The surface this binder covered was a mostly helical stretch of a bacterial acyl carrier protein, where exposed leucine, valine and methionine side chains lay among aspartates and glutamates. All the structures and binding effects described here were predicted by computation, not measured.

Target sequence: MITESNRRVVKYMDEIFNKVKKIVADQLSVNEADVQIDSTFIDDLGADSLDIVELIMAFEEEFEIEIPDDAAEKIKTVKDAVDYIEKQK

Starting binder, a 94-residue minibinder: SSEEAEEIRKIKRRLRELIEELKELIEEEEREEEEDDEESAELIAQMKEAYESGQEVLEAAERNPDDLEEIERDLLKAIRAILRIKQKRRKRKQ

Folding the sequences together gives this model.
Amino acid sequence: MITESNRRVVKYMDEIFNKVKKIVADQLSVNEADVQIDSTFIDDLGADSLDIVELIMAFEEEFEIEIPDDAAEKIKTVKDAVDYIEKQK
Amino acid sequence: SSEEAEEIRKIKRRLRELIEELKELIEEEEREEEEDDEESAELIAQMKEAYESGQEVLEAAERNPDDLEEIERDLLKAIRAILRIKQKRRKRKQ
């Protein structure tokens, strides 16, 4: 039997990705199914530079974190965002 | 080269779009500014300096793509800064 504690740890890690995916899909007007962990915001999902600024701000608000400019410049893929958010929590 | 010239034109188009966005944000901030708001006045001054610098870069005859991309990054940083301040203000008013 899988314990509830183990399920919650796995779901917490998945929850970051799922929240990021929903934010990205909403902000960029793409289907959630098209948002994959290795998706680039600009090349794969069609974001422009202003979209990236708005995405970063949405991540900061949802996860209650601050993303400094130098860190924001390095966030180019969904994975980059998830990794940064996990590191900050 | 014609490839470099095309790259420069592409970057300059993006810069013009960012500069126009910054101009709109400056004008919006000036309309929303309360008379004694020193934080807003300081932010407006910083944004106007970035706007003027971006305009000078666009008018310069000899720029390479790396220099233009650096100015683009600086403009994006300025835009992020103003959007964060406006967001914090909206939350305080609520």

In the starting model, L18 and E21 on the binder's first helix touched target L50. Its third helix lay across target S49, L50, V53 and M57, with lysines and arginines reaching the target's E60, E61, D69 and E73. Each round mutated the working design, meaning the best one so far, and was compared with it.

Round 1 made the change L18->M in the binder's first helix, and the predicted outcome was better binding. The leucine had rested against target L50, whereas the methionine had no lasting contact with the target. Binder K10 and I11 now met L50, and K10 paired with target D48, while binder E21 left L50 and binder K77 lost its salt bridge to target E73. The gain probably came from this reseating of the helix. M18 was carried forward.

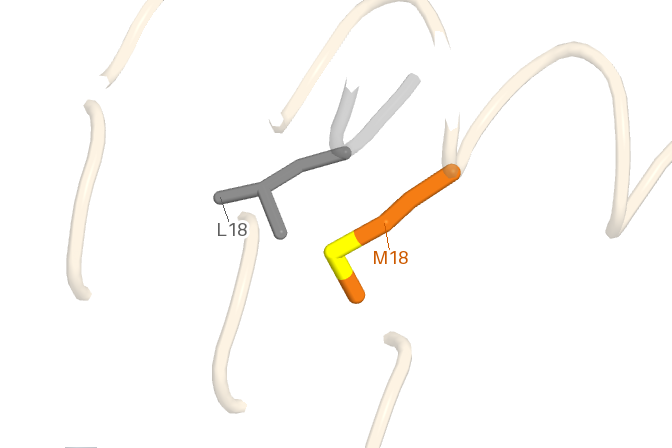
L18->M, with the old binder overlaid on the new pose and no target residue near enough to draw; close-ups show old side chains in gray, new ones in orange and target residues in blue. Throughout, dashed lines are the polar contacts of just the one model drawn; the text follows the consensus of the predictions, so the two can differ.

Introduced into the third helix in round 2, L76->M + Q87->L gave a far lower predicted affinity. Binder L76 had sat against target S49 and V53, and binder Q87 had touched and hydrogen-bonded to target E61. The double mutant could not be placed reliably on the target, so there were no new contacts to interpret, and neither mutation could be singled out. Both were dropped.

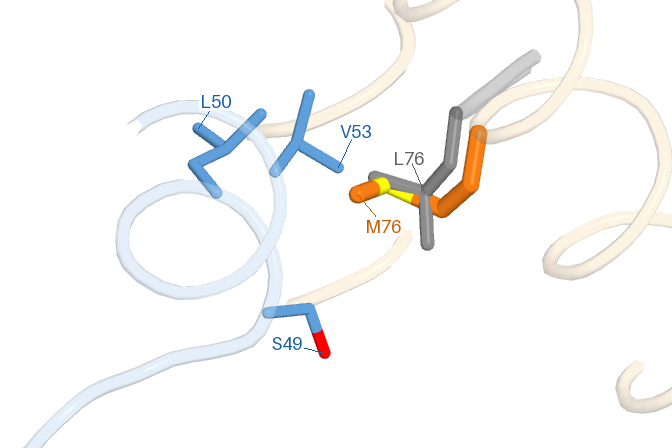
L76->M with target S49, L50 and V53.

The R80->T variant of round 3 was predicted to bind far less tightly than the working design. From the third helix, the arginine had lain against target V53, formed salt bridges with E60 and D69, and hydrogen-bonded to the backbone of I67. The short, neutral threonine kept only V53, and binder K10 and I11 also came off target L50. Losing that polar network seemed costly in this background, and the arginine stayed.

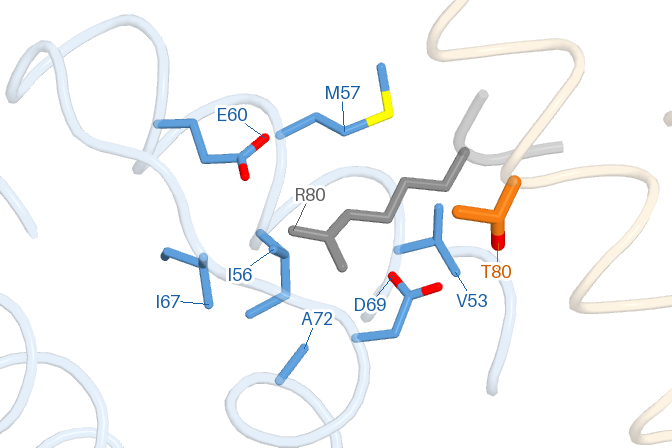
R80->T with target residues including V53, E60, I67 and D69.

Round 4 brought K12->I to the first helix, with essentially no change in predicted binding. Neither side chain engaged the target, so the added hydrophobic surface apparently had nothing to bury itself against. It was not kept.

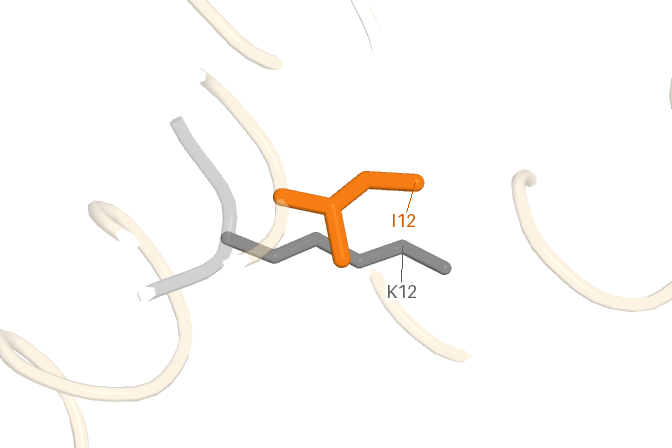
K12->I, with no target residue close enough to show.

In round 5, R14->G weakened the modelled affinity. The arginine, on the first helix, had leaned on target L50. Glycine had no side chain to do that, and binder K10 and I11 lost their hold on L50 too. Glycine also tends to loosen helices, which may have added to the cost. R14 remained.

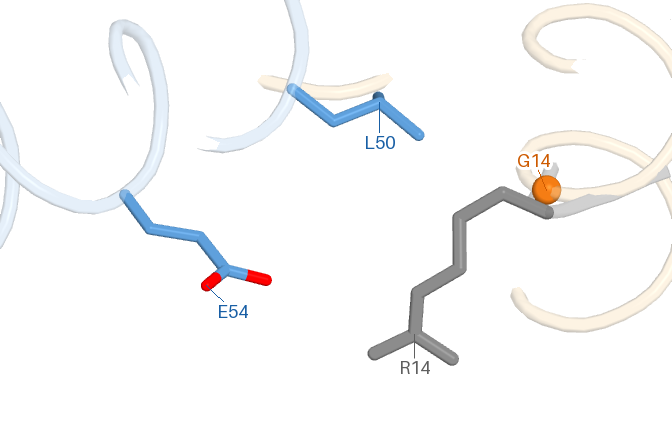
R14->G beside target L50 and E54.

Round 6's R80->K variant was expected to bind less tightly than the working design. Lysine preserved the contact with target V53 and the salt bridge to D69, but not the links to E60 and the I67 backbone. Binder R84 also lost its hydrogen bond to that backbone, although binder I79 gained target L50. Charge alone evidently did not replace arginine's branched tip, which can serve several partners at once, and the mutation was set aside.

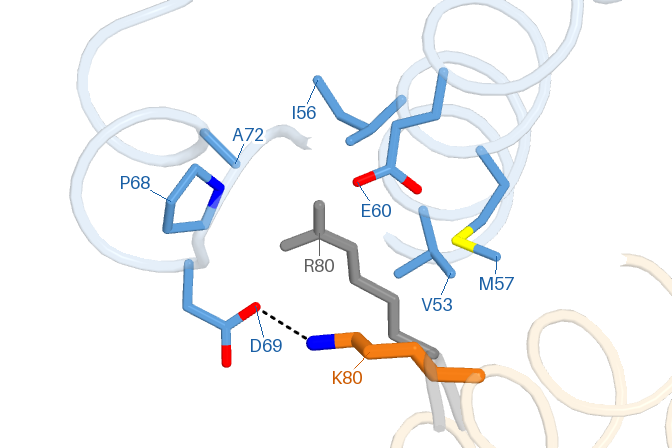
R80->K with target V53, E60, D69 and their neighbors.

The change in round 7 was R80->Y, and the computed result was a large decline in binding. The ring spread over target V53, I56 and M57, and the tyrosine still hydrogen-bonded to the I67 backbone. However, the salt bridges to target E60 and D69 were gone, as was binder K10's contact with target L50. The extra packing apparently did not make up for this, so the working design stood.

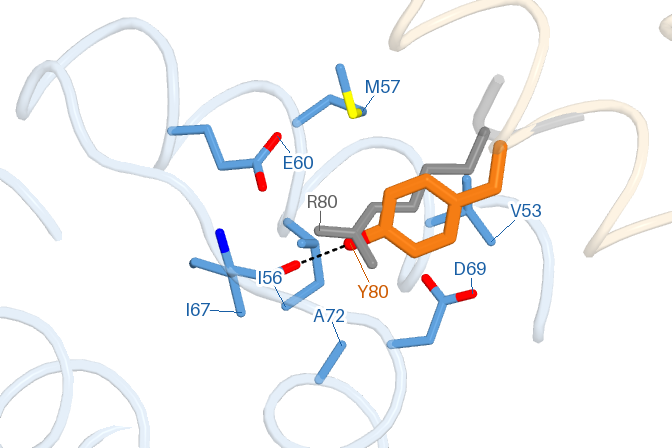
R80->Y among target residues including V53, I56, M57 and I67.

Introduced together in round 8, E7->L + R80->T improved the predicted affinity. On the first helix, E7 had hydrogen-bonded to the side chain and backbone of target S49, and the leucine settled against target D48 instead. T80 gave up the arginine's polar network and only grazed target V53, while binder I79 picked up target L50.

Since R80->T alone had done badly on the same working design, E7->L made the difference here, perhaps by removing a negative charge next to D48. It was never tried alone, so whether the threonine helped or was merely tolerated stayed unknown. Both were carried forward.

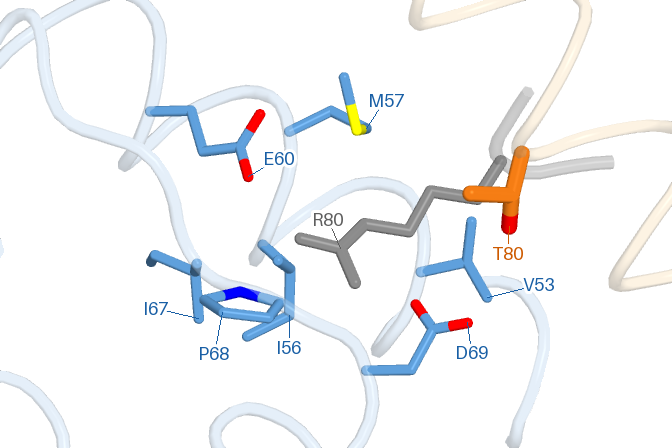
R80->T with target residues including V53, M57, E60 and D69.

With R14->L in round 9, the binder was predicted to hold the target far less tightly. By now R14 both touched target L50 and formed a salt bridge with target E54. Leucine kept the former and lost the latter, and binder K10 and I79 slipped off L50. A purely hydrophobic side chain seemed a poor match for a spot this close to an acid, and it was discarded.

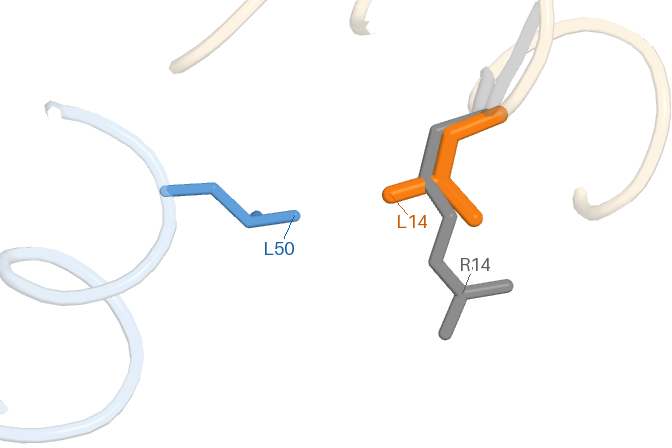
R14->L near target L50, with the old binder overlaid on the new pose.

Round 10 changed the first helix by E20->A, and predicted binding stayed about the same. The position made no persistent contact with the target before or after, so removing its charge probably mattered little. E20 was retained.

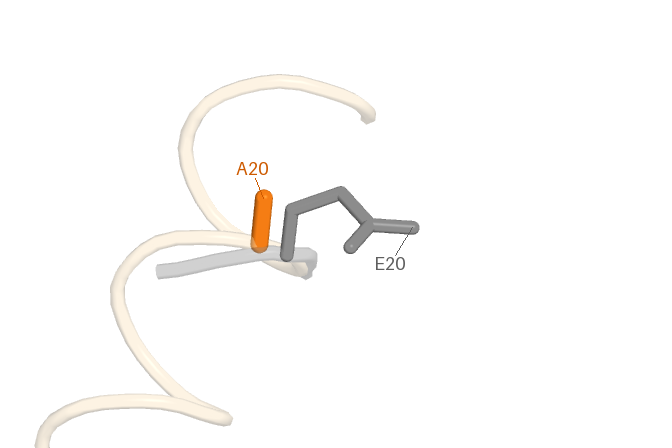
E20->A, with no target residue within drawing range.

Placed in the third helix in round 11, I79->N sharply reduced the computed affinity. Asparagine still met target L50, as isoleucine had, but a polar amide is a poor partner for a leucine. Binder L76 also lost target V53. New contacts from binder K10 to target D51 and from binder Q87 to target M57 evidently did not compensate, and I79 stayed.

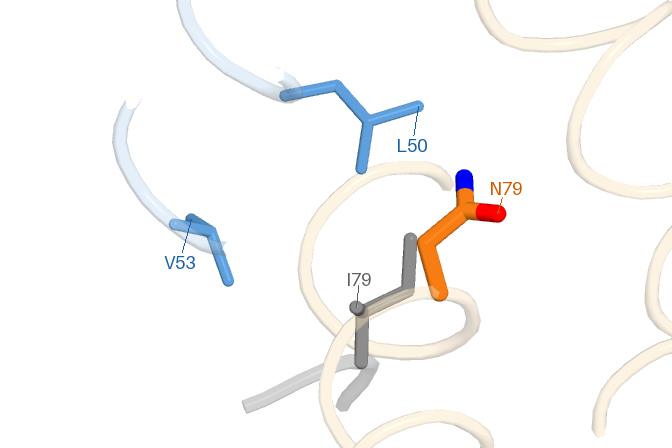
I79->N with target L50 and V53.

The R14->K variant in round 12 was predicted to bind about as tightly as the working design. Lysine stayed against target L50, though the salt bridge to E54 disappeared and binder K10 left L50. Those losses had also occurred with leucine, so they could not by themselves explain round 9. A long, positively charged side chain near the target's acids may have mattered more than one particular ion pair. The arginine was kept.

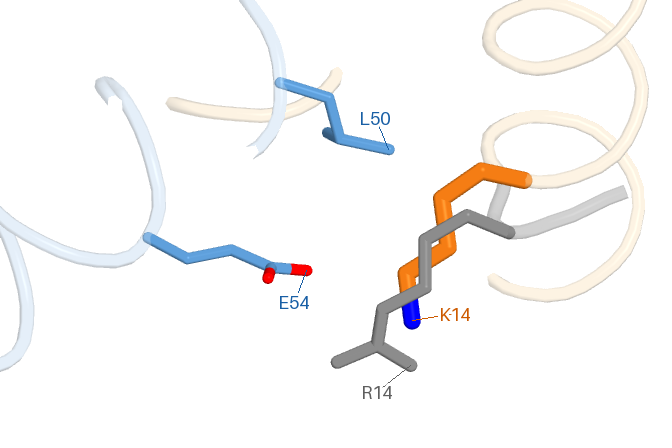
R14->K next to target L50 and E54.

Round 13 combined R14->Y + I79->L, and the modelled outcome was a decline in binding. Tyrosine touched target L50 but could not form the salt bridge with E54, and L79 only brushed L50. Binder L76 lost target V53, while binder Q87 gained target M57. Either the missing charge or the altered shape at 79 could have been responsible, and neither mutation was adopted.

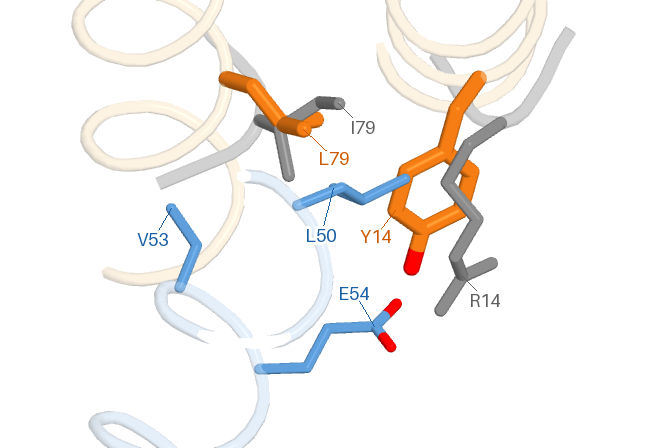
R14->Y + I79->L with target L50, V53 and E54.

Introduced into the third helix in round 14, E72->Q + Q87->N left the predicted affinity roughly where it was. Binder Q72 hydrogen-bonded to target S49 just as the glutamate had, so that bond did not need a charge. Q87 had only skimmed target M57, E60 and E61, whereas N87 rested on E61, and binder T80 reached M57. With no clear gain, the pair was left out.

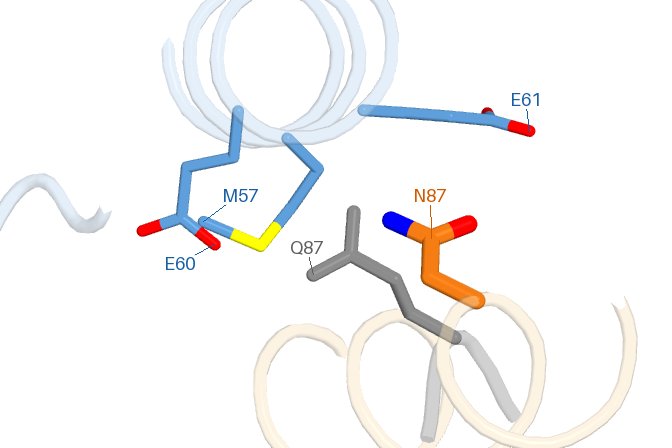
Q87->N with target M57, E60 and E61.

Round 15's Q87->I variant was predicted to bind more tightly than the working design. In place of glutamine's glancing contacts, isoleucine sat against both target M57 and E61, and binder T80 also met M57. That T80 contact had appeared in round 14 without benefit, so the likelier explanation was a nonpolar side chain at 87 covering the methionine. I87 joined the working design.

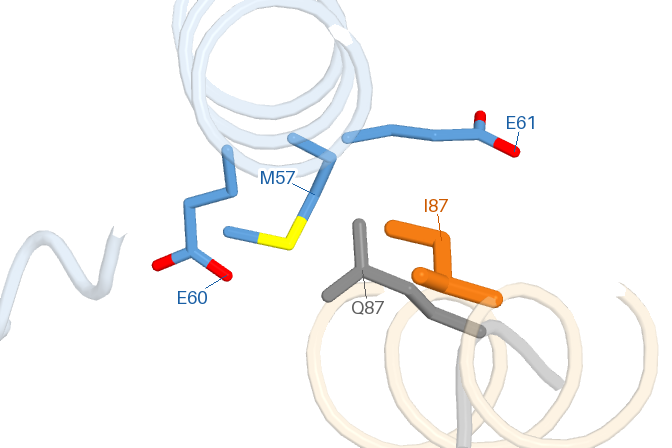
Q87->I with target M57, E60 and E61.

Round 16 made the change E52->A in the binder's second helix, and predicted binding hardly moved. Neither residue had a regular partner on the target, which fitted this helix lying outside the interface. It was not carried forward.

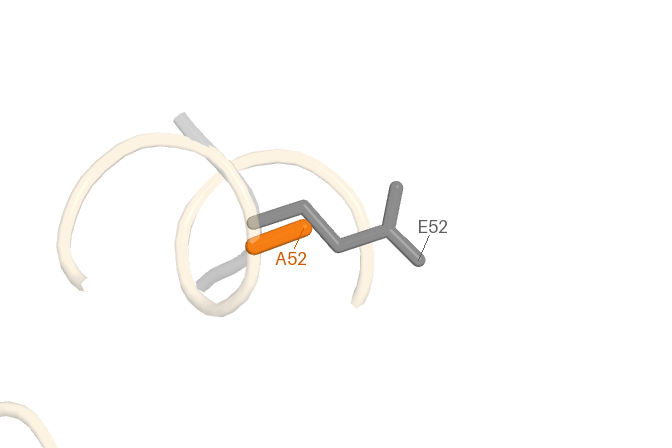
E52->A, with no target residue near enough to appear.

In round 17, R16->K gave much the same modelled affinity. This first-helix swap preserved the charge at a position where neither side chain held on to the target, and the working design was left alone.

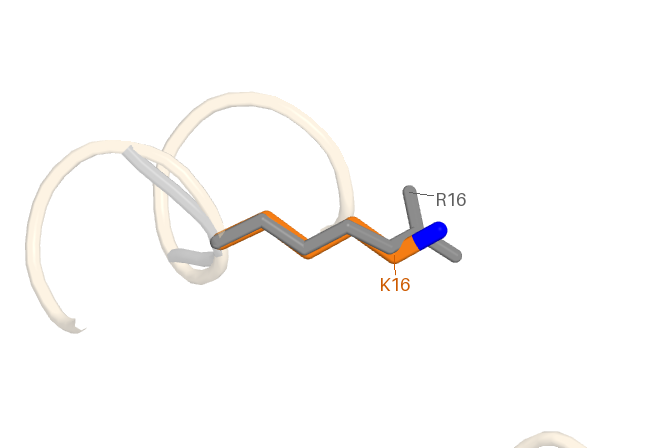
R16->K, with no target residue close enough to draw.

The R84->N variant of round 18 was expected to bind less tightly than the working design. From the third helix, arginine had lain along target M57, paired with E60 and hydrogen-bonded to the I67 backbone. Asparagine kept only M57, and binder T80 lost its own contact there. It presumably lacked the reach and charge for this edge of the site, so R84 stayed.

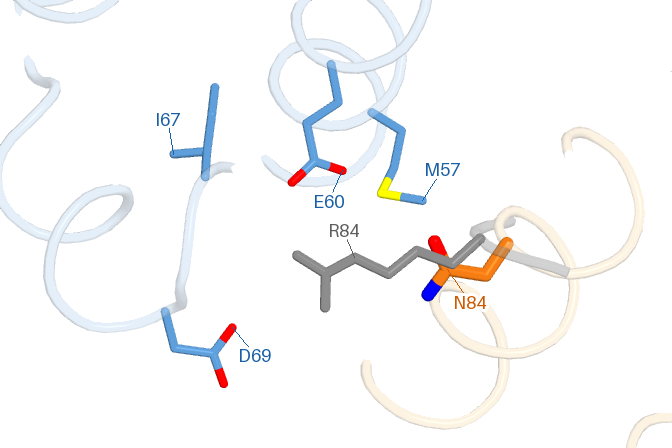
R84->N with target M57, E60, I67 and D69.

Round 19 paired S2->P + K88->H, with no real change in predicted binding. Binder position 2 lay at the start of the first helix and 88 in the third, and neither engaged the target consistently before or after. They were not kept.

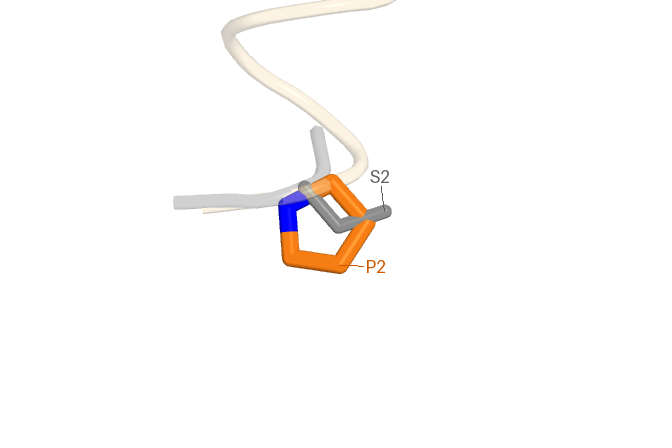
S2->P + K88->H, with no target residue in range to show.

The best design overall was the one from round 15, carrying E7->L + L18->M + R80->T + Q87->I. It had a confidently modelled interface and was predicted to bind far better than the starting binder.

Final sequence: SSEEAELIRKIKRRLREMIEELKELIEEEEREEEEDDEESAELIAQMKEAYESGQEVLEAAERNPDDLEEIERDLLKAITAILRIKIKRRKRKQ

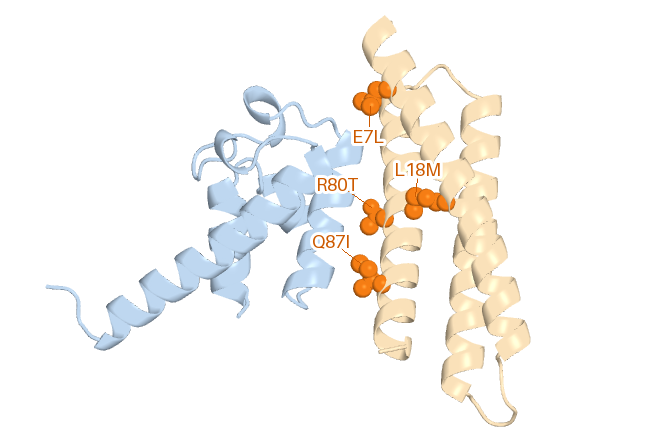
The final complex, with the target in pale blue, the binder in pale orange and the side chains that differ from the start as orange spheres.

What the predictions favored on this target was a nonpolar cover for its L50, V53 and M57, bordered by positive charges. Binder L76 and I79 supplied that cover at the L50 end, and T80, L83 and I87 did so over M57, with isoleucine preferred to glutamine at 87. Around them, binder K10 paired with target D48, R14 with E54, R84 with E60 and R90 with E61. Position 14 accepted arginine or lysine, and R84 also reached the target's I67 backbone. Binder position 72 could hydrogen-bond to target S49 as either glutamate or glutamine. Methionine was favored over leucine at binder position 18, apparently indirectly.

The predictions argued against glycine or leucine at binder position 14 and asparagine at 79 or 84. They also disfavored replacing R80 on its own, since threonine succeeded there only alongside L7, next to target D48. Mutations at binder positions 2, 12, 16, 20, 52 and 88, all out of steady reach of the target, offered no predicted gain.